Engineer: The target is a VOC domain-containing protein from the Parcubacteria group, possibly just one domain of it. The site spans several strands, their neighbouring loops and part of a helix.

Target sequence: MIAHVSIHVLNYEKSKDFYTKALAPLGYEVVMDMSQHKVTGFGVKGMPDFWIIERKENSGGEHAAILVGDKSMVDKFYKAALEAGGKDNGAPGIREEYSPDYYAAFIFDLDGNNIEAVCFK

Starting minibinder: DDNEDYQFFPVYDKNGNIILIGVLVFDGDYVDTLFFIRLRGPTKKEIKKAKKELRKVARKTVKEIKKRNQ

Modelled complex:
Amino acid sequence: MIAHVSIHVLNYEKSKDFYTKALAPLGYEVVMDMSQHKVTGFGVKGMPDFWIIERKENSGGEHAAILVGDKSMVDKFYKAALEAGGKDNGAPGIREEYSPDYYAAFIFDLDGNNIEAVCFK
Amino acid sequence: DDNEDYQFFPVYDKNGNIILIGVLVFDGDYVDTLFFIRLRGPTKKEIKKAKKELRKVARKTVKEIKKRNQ
Repeated sequence: MIAHVSIHVLNYEKSKDFYTKALAPLGYEVVMDMSQHKVTGFGVKGMPDFWIIERKENSGGEHAAILVGDKSMVDKFYKAALEAGGKDNGAPGIREEYSPDYYAAFIFDLDGNNIEAVCFK
Repeated sequence: DDNEDYQFFPVYDKNGNIILIGVLVFDGDYVDTLFFIRLRGPTKKEIKKAKKELRKVARKTVKEIKKRNQ
């Protein structure tokens, strides 16, 4: 199965630091560091599924959602992302407009990309 | 089978087994995007099949990038 998920960032080094901190509560770590190409893959247990790619053109405004195991992980992601320099785009809470059990938080990364952690509880 | 438009890369586990094969797709000096396949039985045949599929999508993406840059 071919998969494609990546976020374009304006400054690779700053964004790598941001995502390292923001994704840590979700169990993510740097798995692939291709700094010569300004690309990093983050993953859990050695499997990279969240990628950042430096691009100056058309950066920002992208959206990615990460399915997480419980509300505590959503809360921890939100706190860690804000502490790492992200901007609030929706505090942890139920999103009834999507479904009764949709619990999510939303953060703008350093470039305005909308990053969401969500669980169904 | 790398070229100026795309480049394959493997990901390995701690024992040196390939667990993922991916392709970086370039737009000039920059990576535009990437695609990957998780490997579930990393035989030489499975790796070749995965590269064949990734090459198809990489070539399609290169055409789209070049059209976008016209």

Analyst: Every structure and outcome here is computed, and none rests on a binding measurement. The binder's third strand runs along target Met1 to His4 and reaches Trp51, Ile53 and Arg55. Its first two strands cover target Met32, Met34, His37, Met47 and Pro48. Each step mutates the parent sequence, meaning the best binder so far.

Engineer: Take Q7S with L34Y. Binder Gln7, on the first strand, grazes target His37, while Leu34, on the third, rests against target Trp51 and Ile53.

Analyst: Predicted binding is weaker, and the binder has no reliable placement. Tyrosine may be too large or polar for that hydrophobic patch, though either mutation could be responsible.

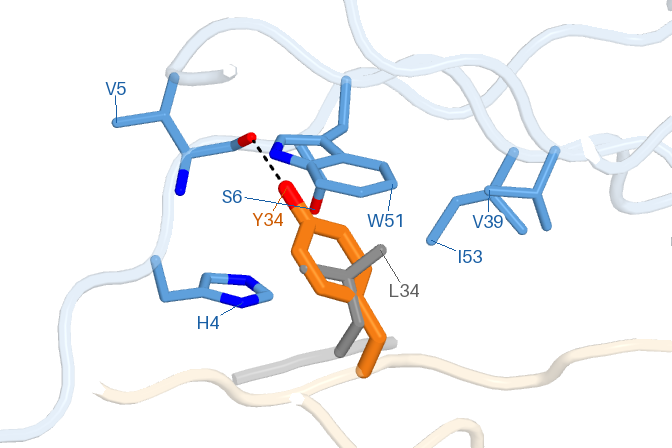
L34Y near Trp51 and Ile53, with the old side chain gray, the new one orange and target residues blue. Throughout, dashed lines are the polar contacts of just the one model drawn; the text goes by what most predictions agree on, which may be fewer bonds.

Engineer: What about D32L with L34W? Beside that same leucine, binder Asp32 forms a salt bridge with target Arg55 and a backbone hydrogen bond to His8.

Analyst: The pair comes out behind in the prediction, with no dependable pose. Removing the charge and enlarging the leucine are both plausible causes.

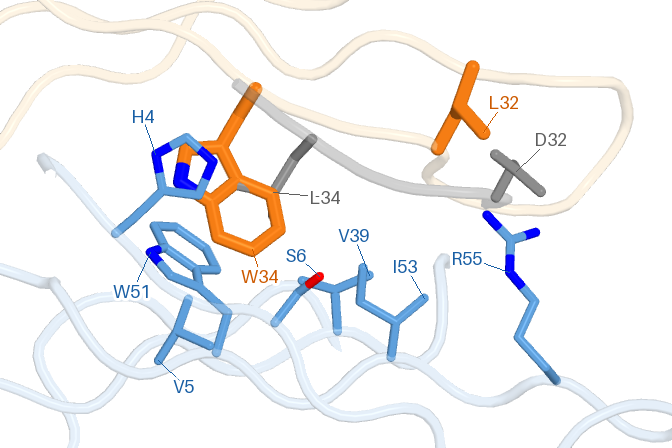
L34W and D32L with target Trp51, Ile53 and Arg55.

Engineer: And Y30E with F35Y, on the third strand? Binder Tyr30 leans on target Arg55, and Phe35 on target Ile2 and His4.

Analyst: The modelled interface improves, and both mutations enter the parent sequence. Glu30 still touches target Arg55 and adds a hydrogen bond to the Lys56 backbone, while Tyr35 keeps the old ring's partners. An acid probably suits that basic loop, but its contribution isn't isolated.

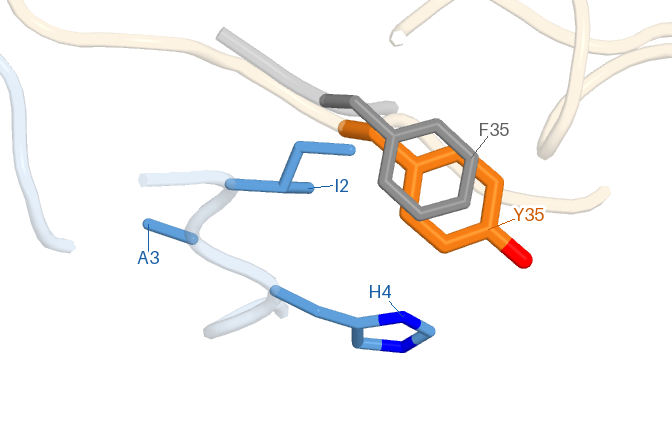
F35Y beside target Ile2, Ala3 and His4.

Engineer: Next come F36T and I37V. Binder Phe36 pairs backbones with target Ala3 and contacts Ala3, Asp49 and Trp51. Its neighbour Ile37 touches target Ile2.

Analyst: Predicted binding is much stronger, so both carry forward. Thr36 keeps the backbone bond and the Trp51 contact, and Val37 stays on Ile2. Threonine is small and favors strands, so it may let the chains pair more comfortably.

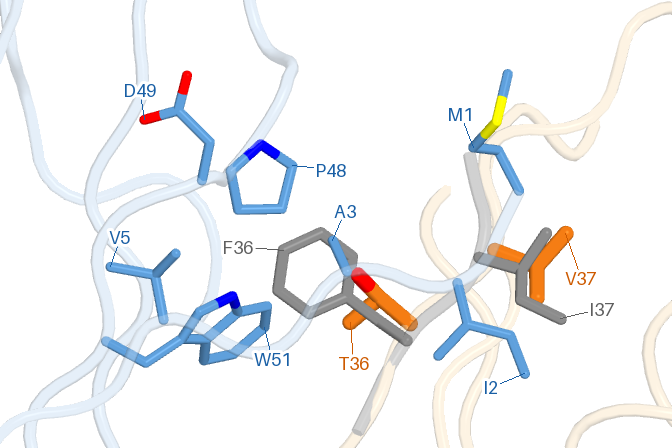
F36T and I37V among target Ile2, Ala3, Asp49 and Trp51.

Engineer: How do T33V and L54E fare? Binder Thr33 hydrogen-bonds to target His4, and Leu54, in the binder's helix, sits against target Ile2.

Analyst: They fall far behind in the prediction, leaving the pose uncertain. Valine lacks the bonding hydroxyl, and glutamate brings charge to a hydrophobic contact. Either could be costly.

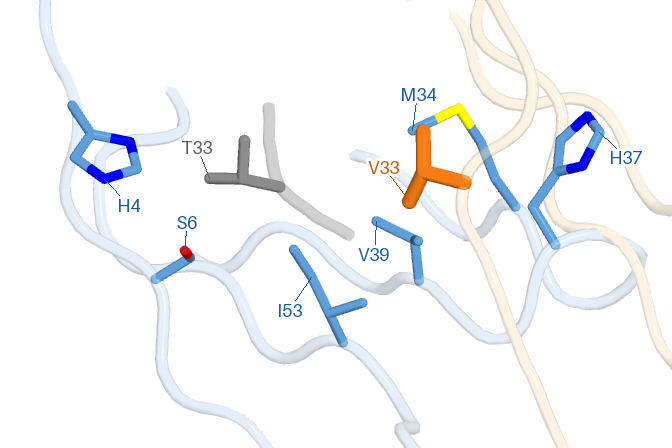
T33V, laid onto the earlier design's pose, near target His4 and Ser6.

Engineer: Consider E30Y with T36F. Binder Glu30 now has a salt bridge to target Arg55 besides its Lys56 bond, and Thr36 meets target Ala3 and Trp51.

Analyst: The modelled interface deteriorates sharply. Tyr30 finds no lasting partner, while Phe36 keeps the backbone bond and spreads over target Ala3, Asp49 and Trp51. Broader contact apparently need not mean a better fit.

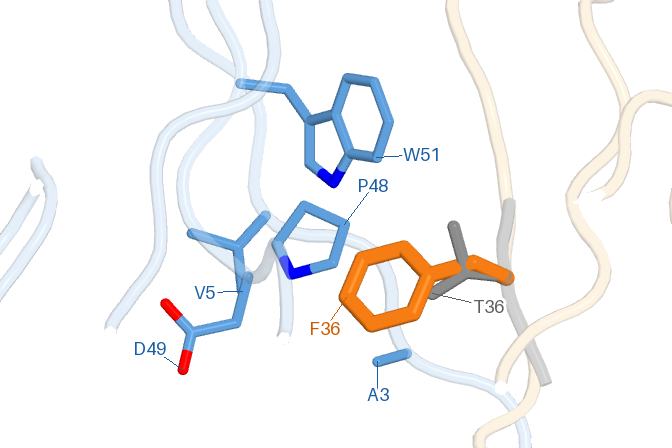
T36F with target Ala3, Asp49 and Trp51.

Engineer: Suppose T36F comes with T33E, replacing the threonine that bonds to target His4?

Analyst: That is predicted to impair binding. Glu33 bonds to target Ser6 instead, and Phe36 touches target Ala3, His4, Asp49 and Trp51. Binder Gln7 loses its hydrogen bond to target His37, and Leu34 leaves target Ile53, suggesting that the sheet shifts.

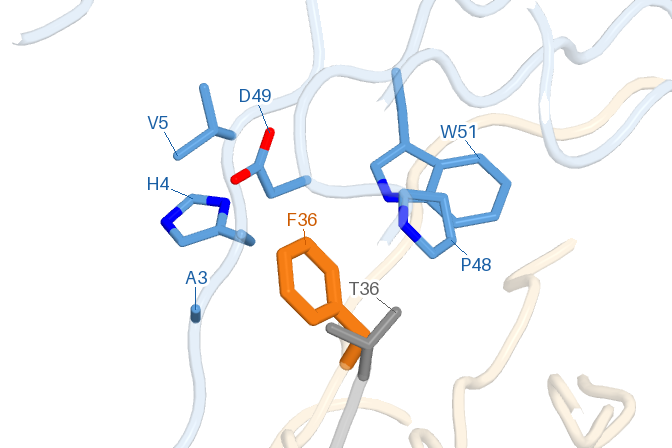
T36F near target Ala3, His4, Asp49 and Trp51.

Engineer: What of E30G with V37I? Binder Glu30 holds target Arg55 and Lys56, and Val37 lies on target Ile2.

Analyst: Predicted binding is about the same, and the parent sequence stays. Gly30 makes no stable contact, while Ile37 still meets Ile2 and binder Thr36 gains a hydrogen bond to the target's Ala3 backbone. The glutamate may be dispensable, or isoleucine may offset its loss.

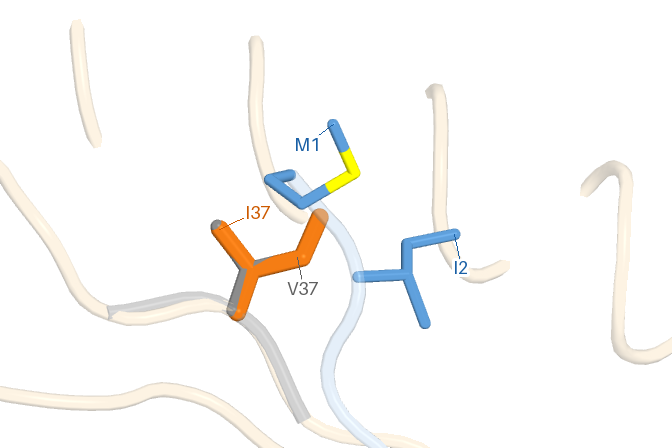
V37I beside target Met1 and Ile2.

Engineer: Turn to F9Y and L24I, on the first and second strands. Binder Phe9 covers target Met32, Met34 and Trp51, and Leu24 touches target Met34 and His37.

Analyst: Predicted binding is much weaker. Tyr9 keeps the same partners, but Ile24 and binder Gln7 both lose their hold on His37. That loss, or a hydroxyl in hydrophobic surroundings, may explain it.

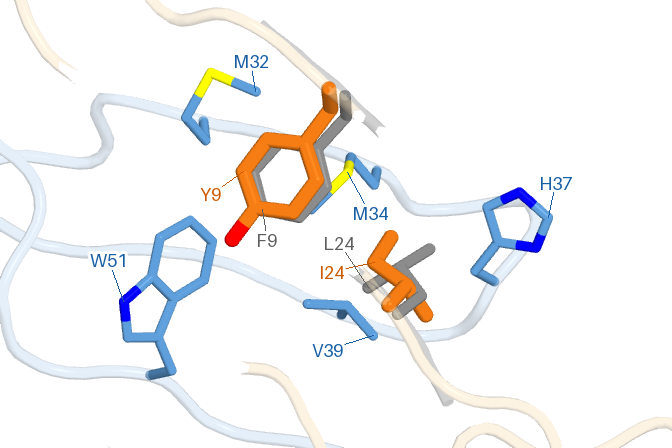
F9Y and L24I with target Met32, Met34, His37 and Trp51.

Engineer: And R38E with G41D? Binder Arg38 lies against target Met47, while Gly41, in a loop, has no regular partner.

Analyst: This pair comes out ahead in the prediction and joins the parent sequence. Glu38 still touches Met47 and Asp41 makes no lasting contact, so the contacts don't explain the gain.

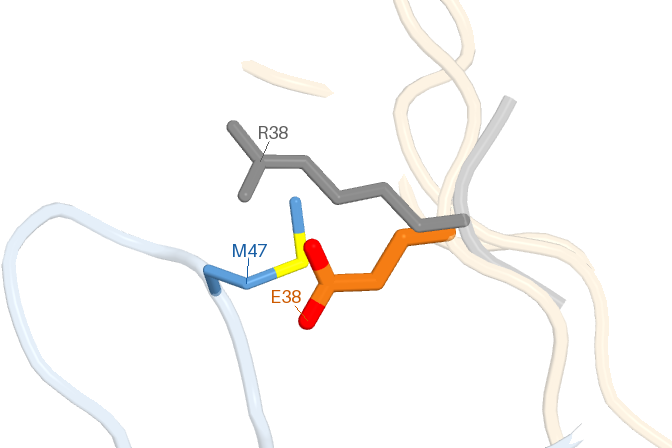
R38E beside target Met47.

Engineer: What happens with F9V and L24Y? Both old residues touch target Met34, with Phe9 also on target Trp51 and Leu24 on target His37.

Analyst: They are predicted to impair binding severely, and no convincing pose emerges. Valine may leave a hollow where the ring sits, and tyrosine may crowd His37.

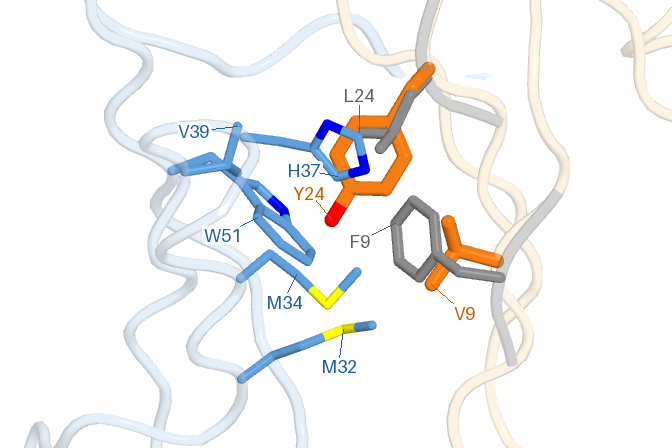
L24Y and F9V near target Met34, His37 and Trp51.

Engineer: Then L24M with L34Y? These binder leucines cover target Met34 and His37, and Trp51 and Ile53, respectively.

Analyst: The variant lands far behind in the prediction, without a settled placement. Every aromatic replacement of Leu34 so far accompanies a lost pose, which suggests limited room, although none is made alone.

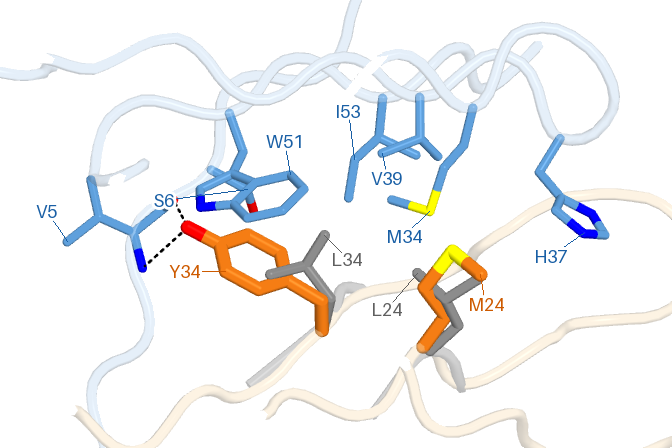
L34Y and L24M with target Met34, His37, Trp51 and Ile53.

Engineer: How about D32E with T36F? Binder Asp32 engages target His8 and Arg55, and Thr36 meets target Ala3 and Trp51.

Analyst: The modelled interface deteriorates greatly. Glu32 preserves the aspartate's interactions, and Phe36 again adds packing against target Ala3 and Asp49. The ring is a recurring suspect, though the longer acid may also strain the fit.

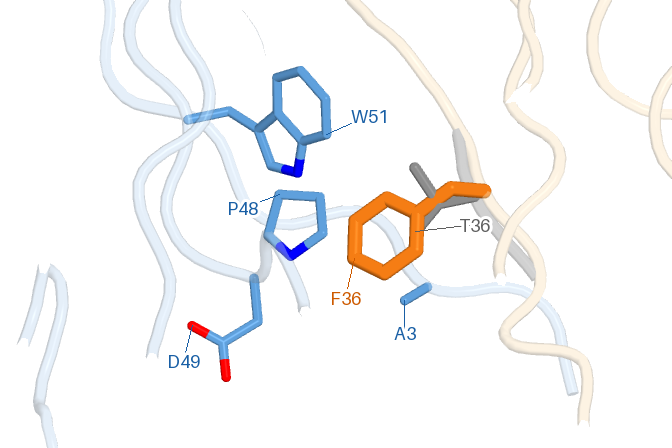
T36F among target Ala3, Pro48, Asp49 and Trp51.

Engineer: Take I19V with V31L. Binder Ile19 touches target Met47, and Val31 nestles among target His37, Val39 and Ile53.

Analyst: Predicted binding is far weaker. Val19 keeps Met47, but Leu31 loses His37. Binder Asp27 and Glu30 lose their salt bridges to target Arg55, although Asp32 gains a backbone bond to it. Leucine's different shape may displace this end of the strand.

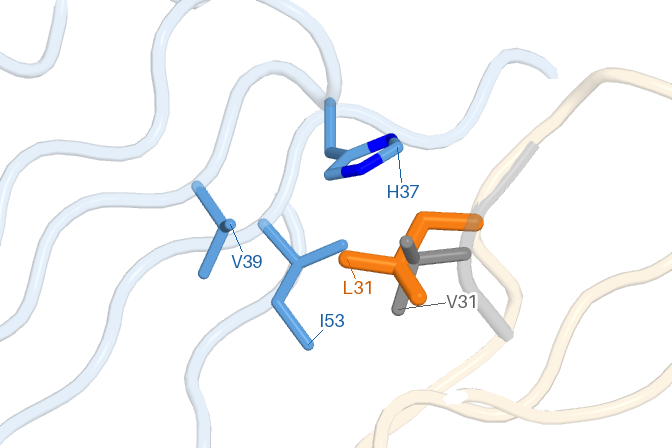
V31L with target His37, Val39 and Ile53.

Engineer: What do E30Y and T36F do in the present parent sequence? Glu30 still contacts target Arg55 and Lys56, and Thr36 target Ala3 and Trp51.

Analyst: Again they come out far behind in the prediction. Tyr30 touches and hydrogen-bonds to Lys56 but gives up Arg55. Phe36 reaches target Asp49, and binder Glu38 now lies near that same acid, possibly adding repulsion.

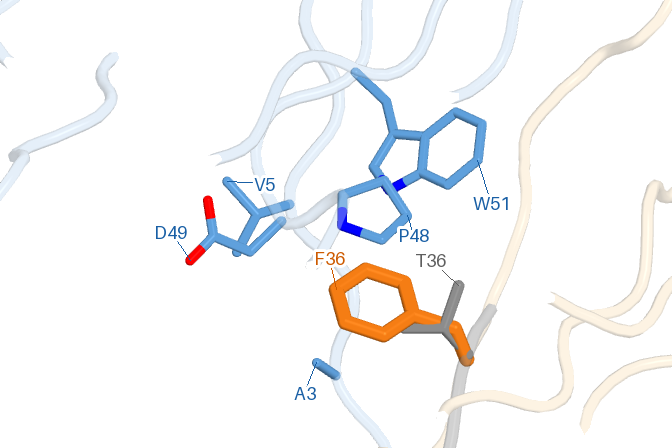
T36F beside target Ala3, Asp49 and Trp51.

Engineer: And Q7R with L20I? Binder Gln7 hydrogen-bonds to target His37, and Leu20, on the second strand, rests on target Met47 and Pro48.

Analyst: The modelled interface deteriorates. Ile20 retains both partners, whereas Arg7 only brushes His37, so the missing hydrogen bond is a likely contributor.

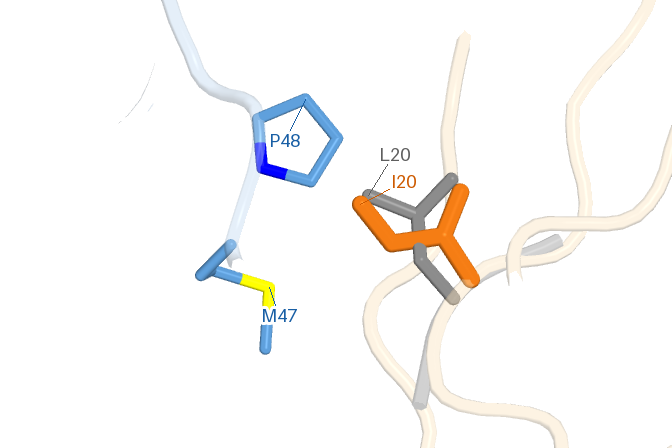
L20I against target Met47 and Pro48.

Engineer: Consider D27N with V37I. Binder Asp27 forms a salt bridge with target Arg55, and Val37 touches target Ile2.

Analyst: These are predicted to improve binding, and both are kept. Asn27 has no persistent contact, and Ile37 stays on Ile2. Target Arg55 also loses its bridge to binder Glu30 but gains a backbone hydrogen bond from Asp32. Perhaps Arg55 has little need for several competing acids, though isoleucine's added bulk may help too.

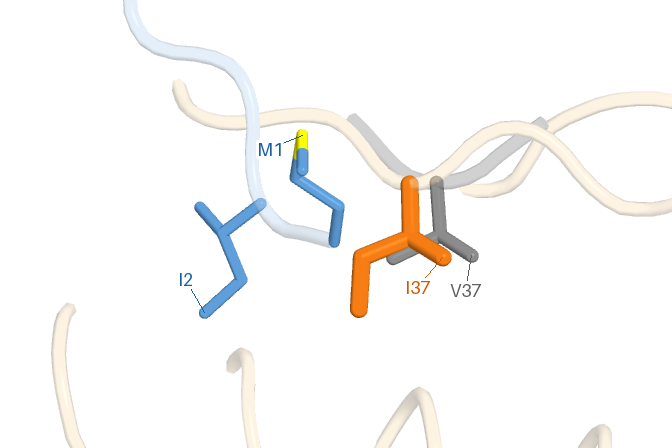
V37I near target Met1 and Ile2.

Engineer: What about E30Y with E38Q? Binder Glu30 touches target Arg55 and bonds to the Lys56 backbone, while Glu38 lies on target Met47.

Analyst: Binding is predicted to be much weaker. Gln38 keeps Met47, but Tyr30 makes no sustained contact. Tyrosine again looks ill suited there, although losing the charge at 38 could matter.

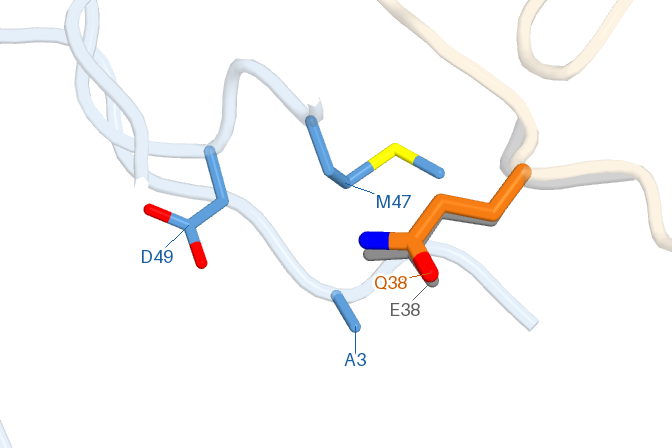
E38Q with target Ala3, Met47 and Asp49.

Engineer: And L24Y with T36L? Binder Leu24 contacts target Met34 and His37, and Thr36 contacts target Ala3 and Trp51.

Analyst: The prediction puts them far behind, with no trustworthy pose. Both side chains grow, so crowding is plausible at either position.

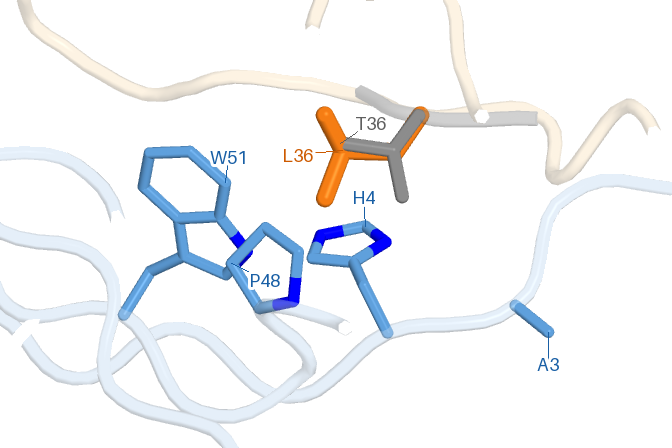
T36L near target Ala3, His4, Pro48 and Trp51.

Engineer: Which design is best overall?

Analyst: The one carrying D27N, Y30E, F35Y, F36T, R38E and G41D, with position 37 back at isoleucine. It comes out far ahead of the start in the prediction, and its interface is modelled with confidence.

Final sequence: DDNEDYQFFPVYDKNGNIILIGVLVFNGDEVDTLYTIELRDPTKKEIKKAKKELRKVARKTVKEIKKRNQ

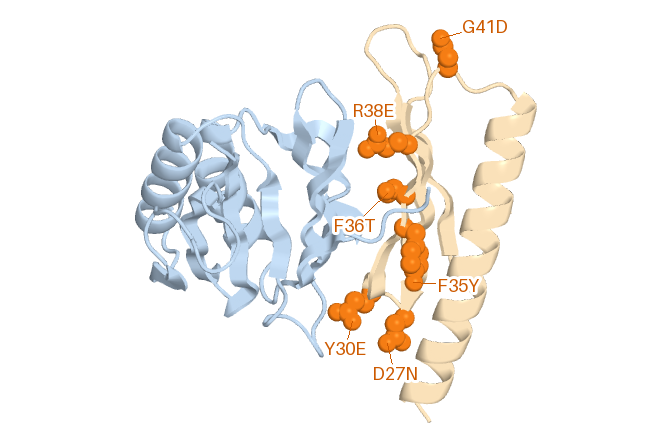
The final complex, with the target pale blue, the binder pale orange and side chains that differ from the start as orange spheres.

Engineer: So what does this target want from a binder?

Analyst: The mutations come in pairs, so preferences at single positions are inferences. The predictions favor a strand that pairs with target Ala3 through a small residue, Thr36, with Val31 and Leu34 fitting the patch formed by target Val39, Trp51 and Ile53. They favor hydrophobic cover around it: binder Phe9 and Leu24 on target Met34, Ile19 and Leu20 on target Met47, and Tyr35, Ile37, Leu54 and Val57 on target Ile2.

The favored polar links join binder Gln7 to target His37, Thr33 to His4, Asp32 to Arg55 and Glu30 to the Lys56 backbone. Acids at binder positions 38 and 41 fare well together, for no evident reason. The predictions argue against aromatics at binder positions 24, 30 and 34, large side chains at 36, and assuming that similar residues are interchangeable at 9, 24 or 31.